A nanobody interface with a cytochrome c domain-containing protein

The target was a cytochrome c domain-containing protein from Acidobacteriaceae, possibly a single domain of it.

Target sequence: MDEVKHRNRKTIVLHPMYALLAASILLPGCRSSPPLTPRQALGQHLYNVRCEHCHGENDLALKPAPPDIRGVLVRAKLPDGEPATDLEVRRIVLSGKGKMPSFAGRFTEPQMQALLAYLHSDTD

The binder was a nanobody, numbered here sequentially along its chain.

Starting sequence: DVQLQESGGGLVQAGGSLRLSCAASGSVSLSFLSGWWRQAPGKEREFVARIIGGSDIDLADSVKGRFTISIDSAENTLALQMNRLKPEDTAVYYCFAFDNGKYWGQGTQVTVSS

Folding the sequences together gives this model.
């Protein structure tokens, strides 16, 4: 059921530290999503509390249902066709769009950066 | 702690009116996203009305033309004006708010006698 504890991690591009760590750690054979960094984990929590109820479960019965936007910053475009960039996501979150209310004043800068970091993760 | 407190329920004759009110304590703004759901005996909770950003209003088809939702941003209170009530409107009515989490009130009984 569970795994080997303590580990973690992400894409490994750079070799220096991660390559050495990978050599010394038994990694699971299952290809599940890598563990989120602490910043991404905060972003996931913020997404689950503030976004998922509309952009996933649609607890408010919106019509049409808002699209699932997890991992949206891995893609080239947002669901509305605009470029999938940190700037555009930040603008929509802080200004609102259509039935999505403005979240201005509801995120500290570290919280916004955490949310954006989570949306860059491919957790699906 | 955030709490939502409903008031204004009661017994009313068919064709009559009631006005429900909901006040929020704590850091939740009812102007952000709030609304009313109801649950009749033996049925699932169902959507009645919602207001988003203080101005985007949606109503269930079964209550359009009879119910009006409004918010007083200065008092942080949400109201549901219910007119031309029918026995089918009999239910417990719940205030709902979403602001950094979901919050439900305890509910207020509305009973419409025929």
């Amino acid at each position: 059921m569970d795994e080997v504890k303590h580990r973690n991690r992400k894409t490994i591009v750079l070799h220096p530290m991660y390559a050495l760590l990978a050599a010394s750690i038994l990694l699971p054979g299952c290809r599940s999503s890598p563990p989120l960094t602490p910043r991404q984990a905060l972003g996931q929590h913020l997404y689950n509390v503030r976004c998922e109820h509309c952009h996933g479960e649609n607890d408010l019965a919106l019509k049409p249902a808002p699209p699932d936007i997890r991992g949206v910053l891995v893609r080239a475009k947002l669901p509305d066709g605009e470029p999938a960039t940190d700037l555009e996501v930040r603008r929509i979150v802080l200004s609102g769009k259509g039935k999505m209310p403005s979240f201005a004043g509801r995120f500290t800068e570290p919280q916004m950066q955490a949310l954006l970091a989570y949306l860059h993760s491919d957790t699906d | 702690d955030v709490q939502l407190q409903e008031s204004g329920g009661g017994l009313v004759q068919a064709g009559g009116s009631l006005r429900l009110s909901c006040a929020a304590s704590g850091s939740v703004s009812l102007s952000f996203l709030s609304g009313w759901w109801r649950q009749a005996p033996g049925k699932e909770r169902e959507f009645v009305a919602r207001i988003i950003g203080g101005s985007d209003i949606d109503l269930a088809d079964s209550v359009k033309g009879r119910f009006t939702i409004s918010i007083d941003s200065a008092e942080n209170t949400l109201a549901l004006q219910m007119n031309r009530l029918k026995p089918e409107d009999t239910a417990v009515y719940y205030c709902f708010a979403f602001d950094n989490g979901k919050y439900w009130g305890q509910g207020t009984q509305v009973t419409v006698s025929s």

The site on the target combined helical residues, including Arg50, His53 and Cys54, with two loop segments, Asp59 to Leu62 and Gly98 to Arg106. All structures and binding outcomes were computed, and none was measured.

Step 1. The first replacements were F32N and N100Y. In CDR1, Phe32 had packed against the target's Pro101, Phe103 and Arg106, while Asn100 in CDR3 hydrogen-bonded to the target's Arg50. Introducing the pair decreased predicted affinity. No reliable pose emerged, so the new contacts were unknown, and the starting design was retained.

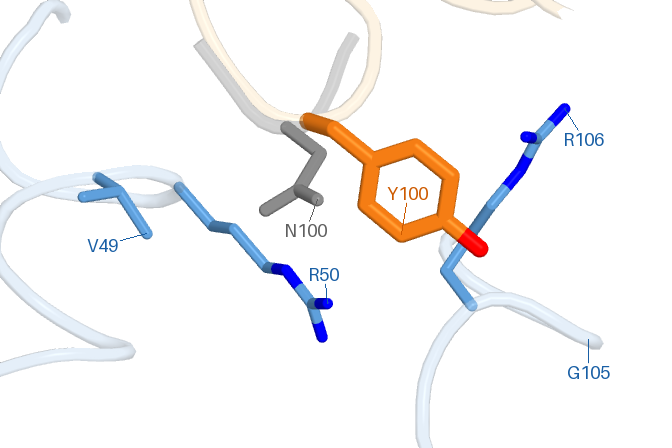
N100Y near the target's Val49, Arg50 and Arg106, with the old side chain gray, the new one orange and target residues blue. Throughout, dashed lines are the polar contacts of just the one model drawn; the text counts only contacts that most of the models share.

Step 2. F96Y and G101N altered CDR3, where Phe96 lay against the target's Leu60 and Gly101 grazed its Val49. The model suggested that affinity stayed about where it was. Tyr96 kept the Leu60 contact, so the added hydroxyl seemed tolerated, and Asn101 found no lasting partner. Neither replacement was kept.

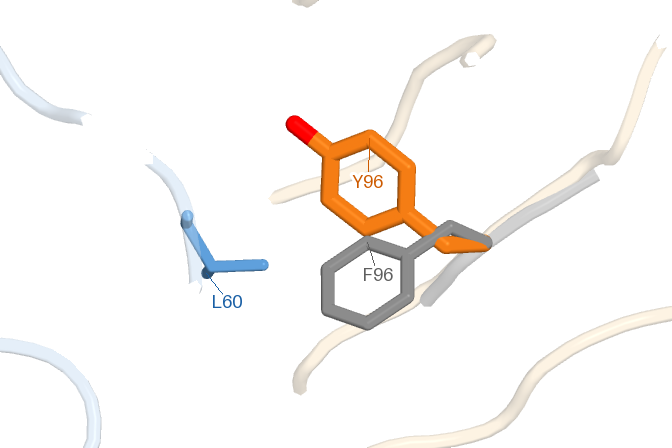
F96Y beside the target's Leu60.

Step 3. F32Y was combined with L33I, both in CDR1. Phe32 had rested on the target's Pro101, Phe103 and Arg106, and Leu33 on its Leu60. The predicted effect on binding was detrimental. Although both changes were conservative, the binder could not be placed reliably, and the starting design stood.

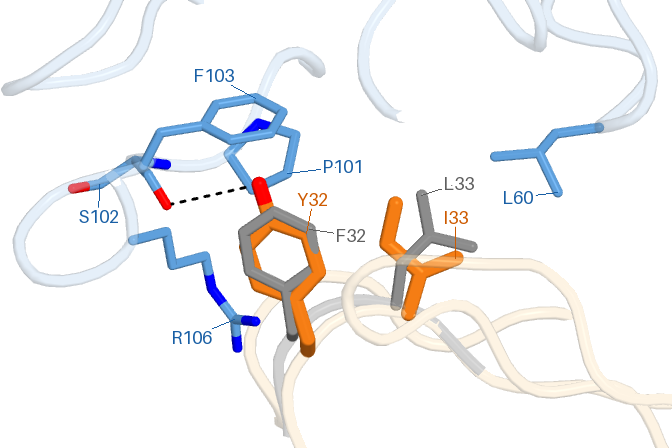
F32Y and L33I with the target's Leu60, Pro101, Phe103 and Arg106.

Step 4. F32Y was next paired with R50F. Besides altering the ring against the target's Pro101 and Phe103, this replaced a CDR2 arginine that hydrogen-bonded to the target's Leu60 backbone and packed against its Leu62. The variant was classified computationally as affinity-reducing and discarded. Its pose was uncertain, though phenylalanine could not have supplied the arginine's hydrogen bond.

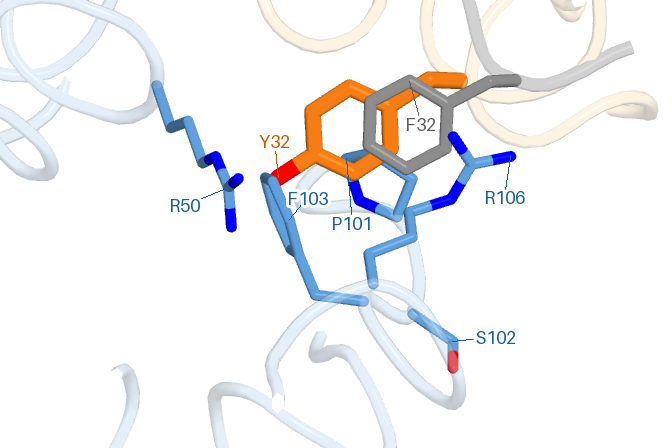
F32Y laid onto the earlier design's pose, near the target's Pro101, Phe103 and Arg106.

Step 5. L33F and G101M replaced a leucine touching the target's Leu60 and a glycine skimming its Val49. Carrying both, the binder formed a stronger predicted interaction and became the best design so far. Phe33 reached the target's Leu62 as well as Leu60, and the binder's Ile52 gained contact with the target's Lys99. Met101 had no stable partner, so broader hydrophobic packing by the ring was a plausible explanation, though not an isolated one.

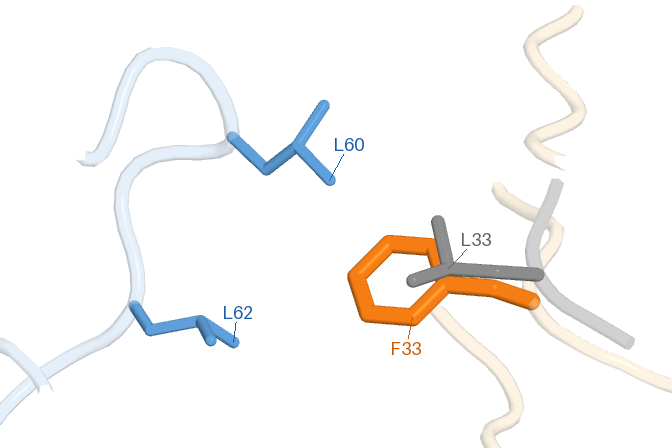
L33F beside the target's Leu60 and Leu62.

Step 6. G53R and I57T changed CDR2 residues that only brushed the target's Pro101 and Lys99, respectively. Introducing them greatly increased predicted affinity, and both were carried forward. Arg53 packed against the target's Ser102 and Ala104 and hydrogen-bonded to their backbones, while Thr57 made no persistent contact. The binder's Ser55 also bonded to the target's Gly98 backbone, and Phe33 reached the target's Pro101. These gains probably outweighed both the repulsion between Arg53 and the target's Arg106 and the loss of the binder's Asp56 salt bridge to Lys99.

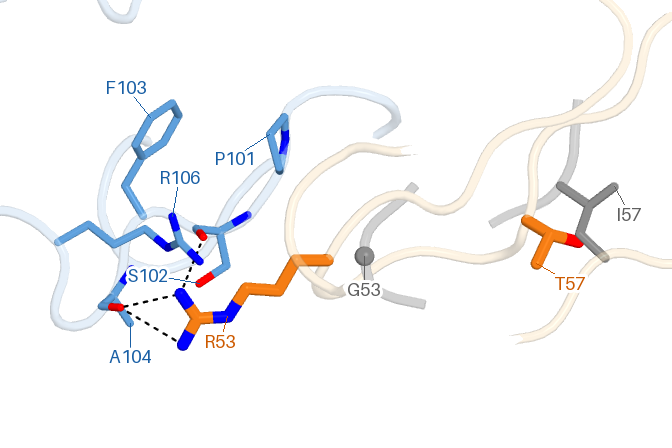
G53R and I57T with the target's loop from Pro101 to Arg106.

Step 7. F32L shrank the side chain against the target's Pro101, Phe103 and Arg106, and M101G removed a methionine with no lasting target contact. The model put affinity far below that of the best design so far. With no dependable pose, contacts could not explain the decline, and both replacements were dropped.

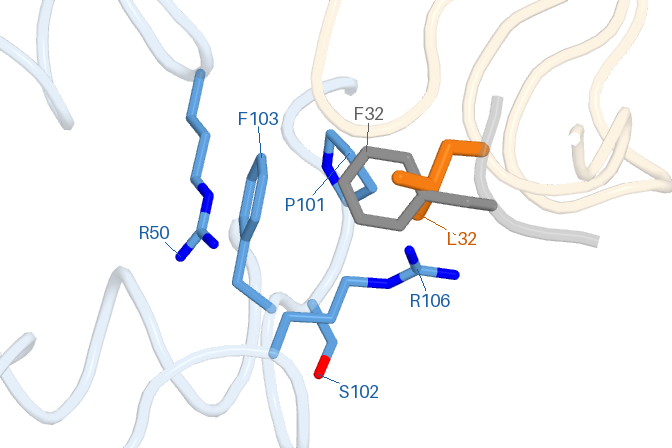
F32L near the target's Pro101, Phe103 and Arg106.

Step 8. R50W and K102L replaced two basic residues. Arg50 had bonded to the target's Leu60 backbone, and Lys102 in CDR3 had packed against the target's His53 and formed a salt bridge with its Asp59. The predicted effect was strongly detrimental, and the pair was rejected. Trp50 lay against the target's Leu62 and Lys99, and Leu102 against its His53, Asp59 and Leu60. This packing apparently could not compensate for the lost hydrogen bond and salt bridge.

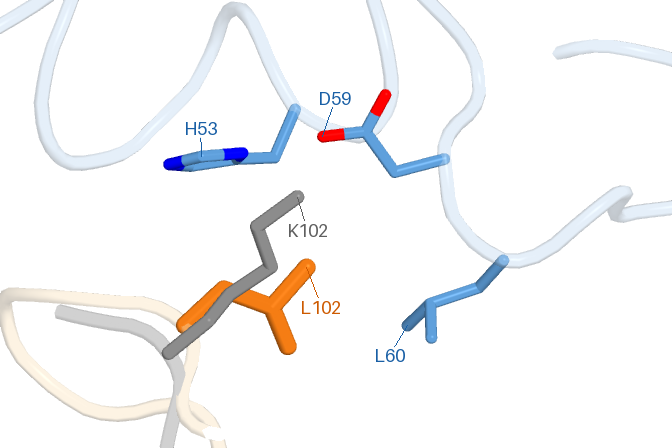
K102L with the target's His53, Asp59 and Leu60.

Step 9. F32Q and R50S put polar residues in place of the ring on the target's Pro101 and Phe103 and the arginine bonded to its Leu60 backbone. The variant was computed to be sharply affinity-reducing and was set aside. No credible pose was obtained; glutamine may have suited the nonpolar patch poorly, and serine may have been too short to reach the backbone.

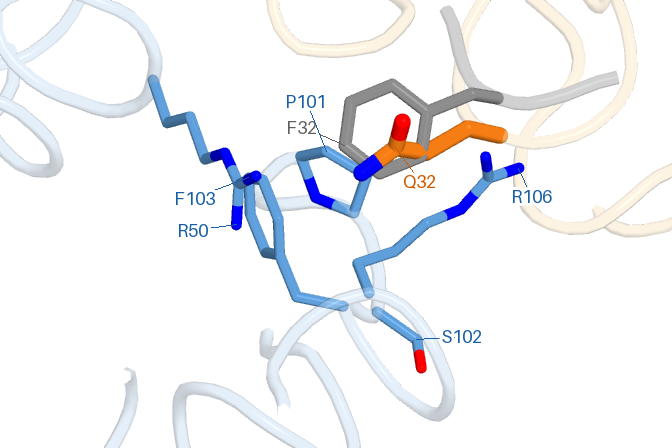
F32Q near the target's Pro101, Phe103 and Arg106.

Step 10. I52P and K102A replaced the isoleucine against the target's Lys99 and Pro101 and the lysine engaging its His53 and Asp59. With these, the predicted interaction was much weaker, and the best design so far stood. Pro52 kept both contacts, but Ala102 scarcely reached His53. The binder's Arg50 also lost its backbone bond and approached the target's like-charged Lys99, which may have compounded the loss of the salt bridge.

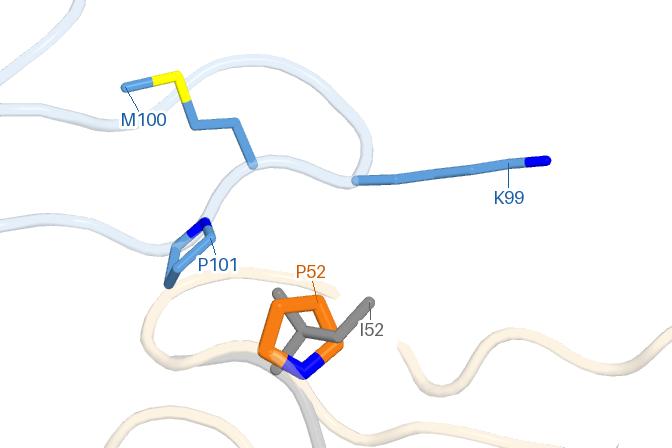
I52P beside the target's Lys99, Met100 and Pro101.

Step 11. D99A and K102I changed the CDR3 residues that formed salt bridges with the target's Arg106 and Asp59, respectively. Introducing them greatly decreased predicted affinity, and neither was retained. Ala99 hardly met Arg106, while Ile102 packed against the target's His53 and Leu60. Leaving both target charges without these partners was the likely cost.

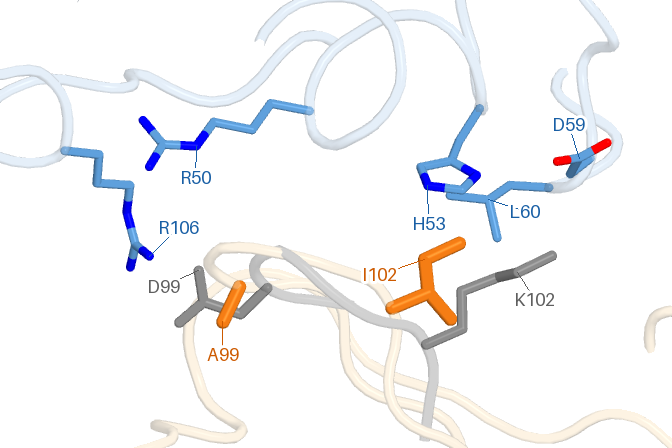
K102I and D99A with the target's His53, Asp59, Leu60 and Arg106.

Step 12. S31F was combined with F32L in CDR1. Ser31 had no regular target contact, whereas Phe32 packed against the target's Pro101, Phe103 and Arg106. The model suggested higher affinity, making this the best design so far. Leu32 kept all those partners, and Phe31 only grazed Arg106. The binder's Leu30 gained a backbone hydrogen bond to Arg106, Phe33 reached the target's Cys54, and Lys102 reached its Leu60, suggesting a better-seated interface. Since F32L had also featured in step 7, its value appeared to depend on the accompanying residues.

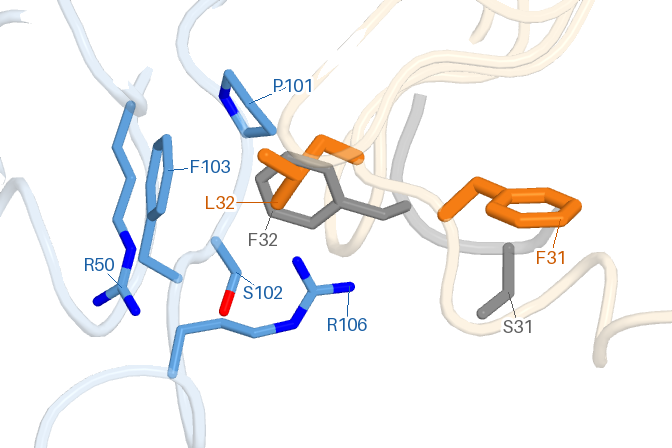
F32L and S31F near the target's Pro101, Phe103 and Arg106.

Step 13. L32D and K102F replaced the leucine on the target's Pro101, Phe103 and Arg106 and the lysine contacting its Asp59 and Leu60. The predicted effect was severely detrimental, and the variant was dropped. Asp32 formed a salt bridge with Arg106, and Phe102 packed against the target's His53, Cys54 and Leu60. However, the pose shifted, and Phe33 left the target's Cys54, Leu60 and Leu62. Even with the binder's Arg45 now pairing with Asp59, the new salt bridges seemed a poor exchange for that packing.

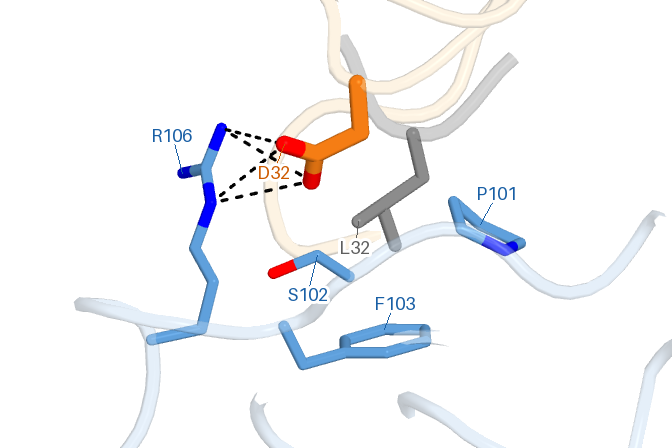
L32D with the target's Pro101, Phe103 and Arg106.

Step 14. G54L and K102N altered a CDR2 glycine that skirted the target's Ser95 and Ser102, and the lysine paired with its Asp59. The variant was computed to be strongly affinity-reducing and was not kept. Leu54 packed against Ser102, but Asn102 made only marginal contact with the target's Leu60. The missing salt bridge offered one explanation, and the loss of glycine's flexibility another.

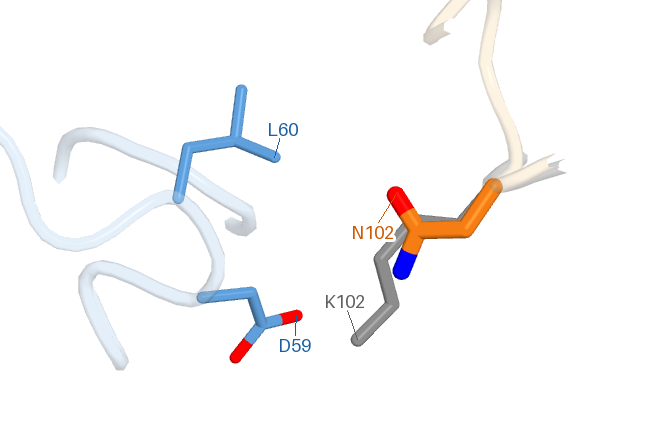
K102N near the target's Asp59 and Leu60.

Step 15. L32R and R53S replaced the leucine on the target's Pro101, Phe103 and Arg106 and the arginine bonded to its Ser102 and Ala104 backbones. Carrying them, the binder formed a far weaker predicted interaction, so both were rejected. Arg32 bonded to the Ser102 backbone but left Pro101 and Phe103 and sat beside the like-charged Arg106. Ser53 merely brushed Pro101, and the binder's Leu30 and Ser55 lost their hydrogen bonds, which probably loosened the hold on this loop.

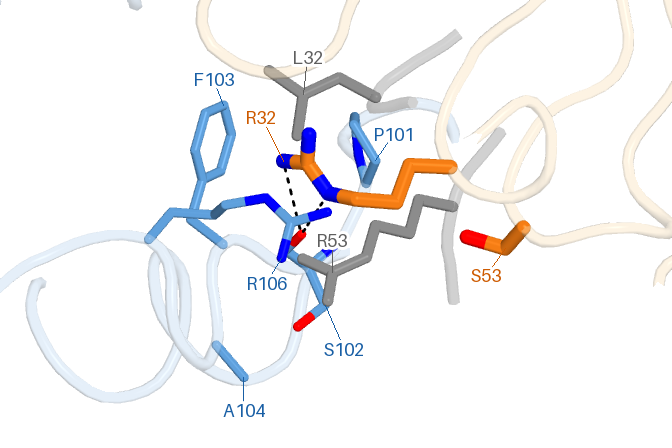
L32R and R53S with the target's loop from Pro101 to Arg106.

Step 16. I52M and G54L changed the isoleucine against the target's Lys99 and Pro101 and the glycine near its Ser95 and Ser102. Introducing them greatly decreased predicted affinity, and neither was kept. Met52 retained both contacts and Leu54 packed against Ser102, but the binder's Lys102 lost its salt bridge to the target's Asp59. The local contacts did not explain the decline, although G54L, shared with step 14, may have strained CDR2.

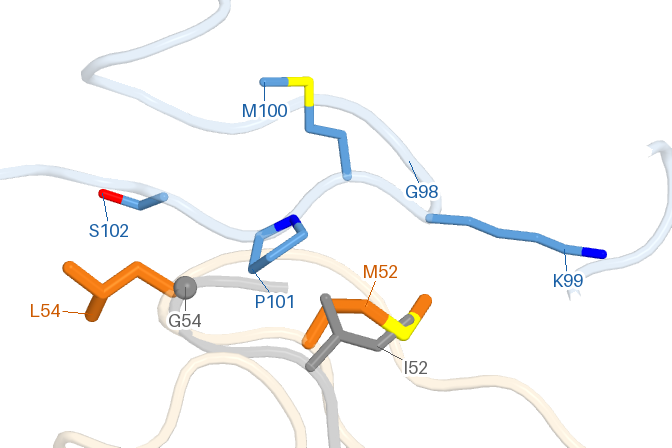
I52M and G54L with the target's loop from Gly98 to Ser102.

The best design overall came from step 12 and carried S31F, F32L, L33F, G53R, I57T and G101M. Its interface was modelled with confidence, and it was predicted to bind far better than the starting design.

Final sequence: DVQLQESGGGLVQAGGSLRLSCAASGSVSLFLFSGWWRQAPGKEREFVARIIRGSDTDLADSVKGRFTISIDSAENTLALQMNRLKPEDTAVYYCFAFDNMKYWGQGTQVTVSS

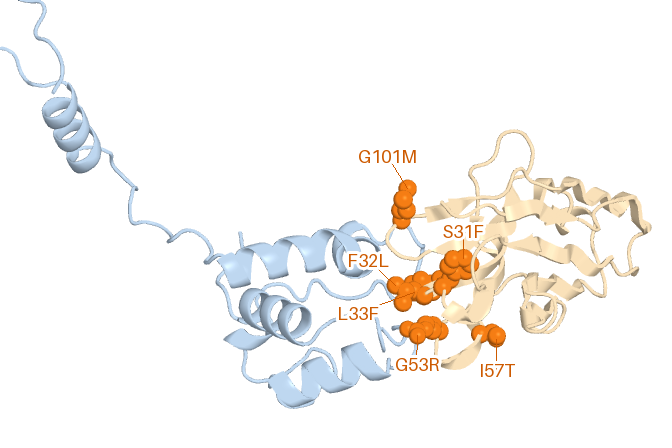
The final complex, with the target pale blue, the binder pale orange and side chains differing from the start as orange spheres.

Because replacements came in pairs, preferences at single positions remained inferences. The predictions favored nonpolar packing on both target loops: binder Phe33, alongside Trp37, Phe96 and Phe98, around the target's Leu60, and Leu32 (with Phe31) and Ile52 against its Pro101. They favored arginine at binder positions 50 and 53, bonding to the backbone of the target's Leu60 and of its Ser102 and Ala104, respectively. They also favored complementary charges, with binder Asp58, Asp99 and Lys102 facing the target's Lys99, Arg106 and Asp59. The changes to avoid, on these predictions, were polar or charged side chains at binder position 32, leucine in place of Gly54, and any exchange of the Arg50 hydrogen bond or Lys102 salt bridge for hydrophobic bulk.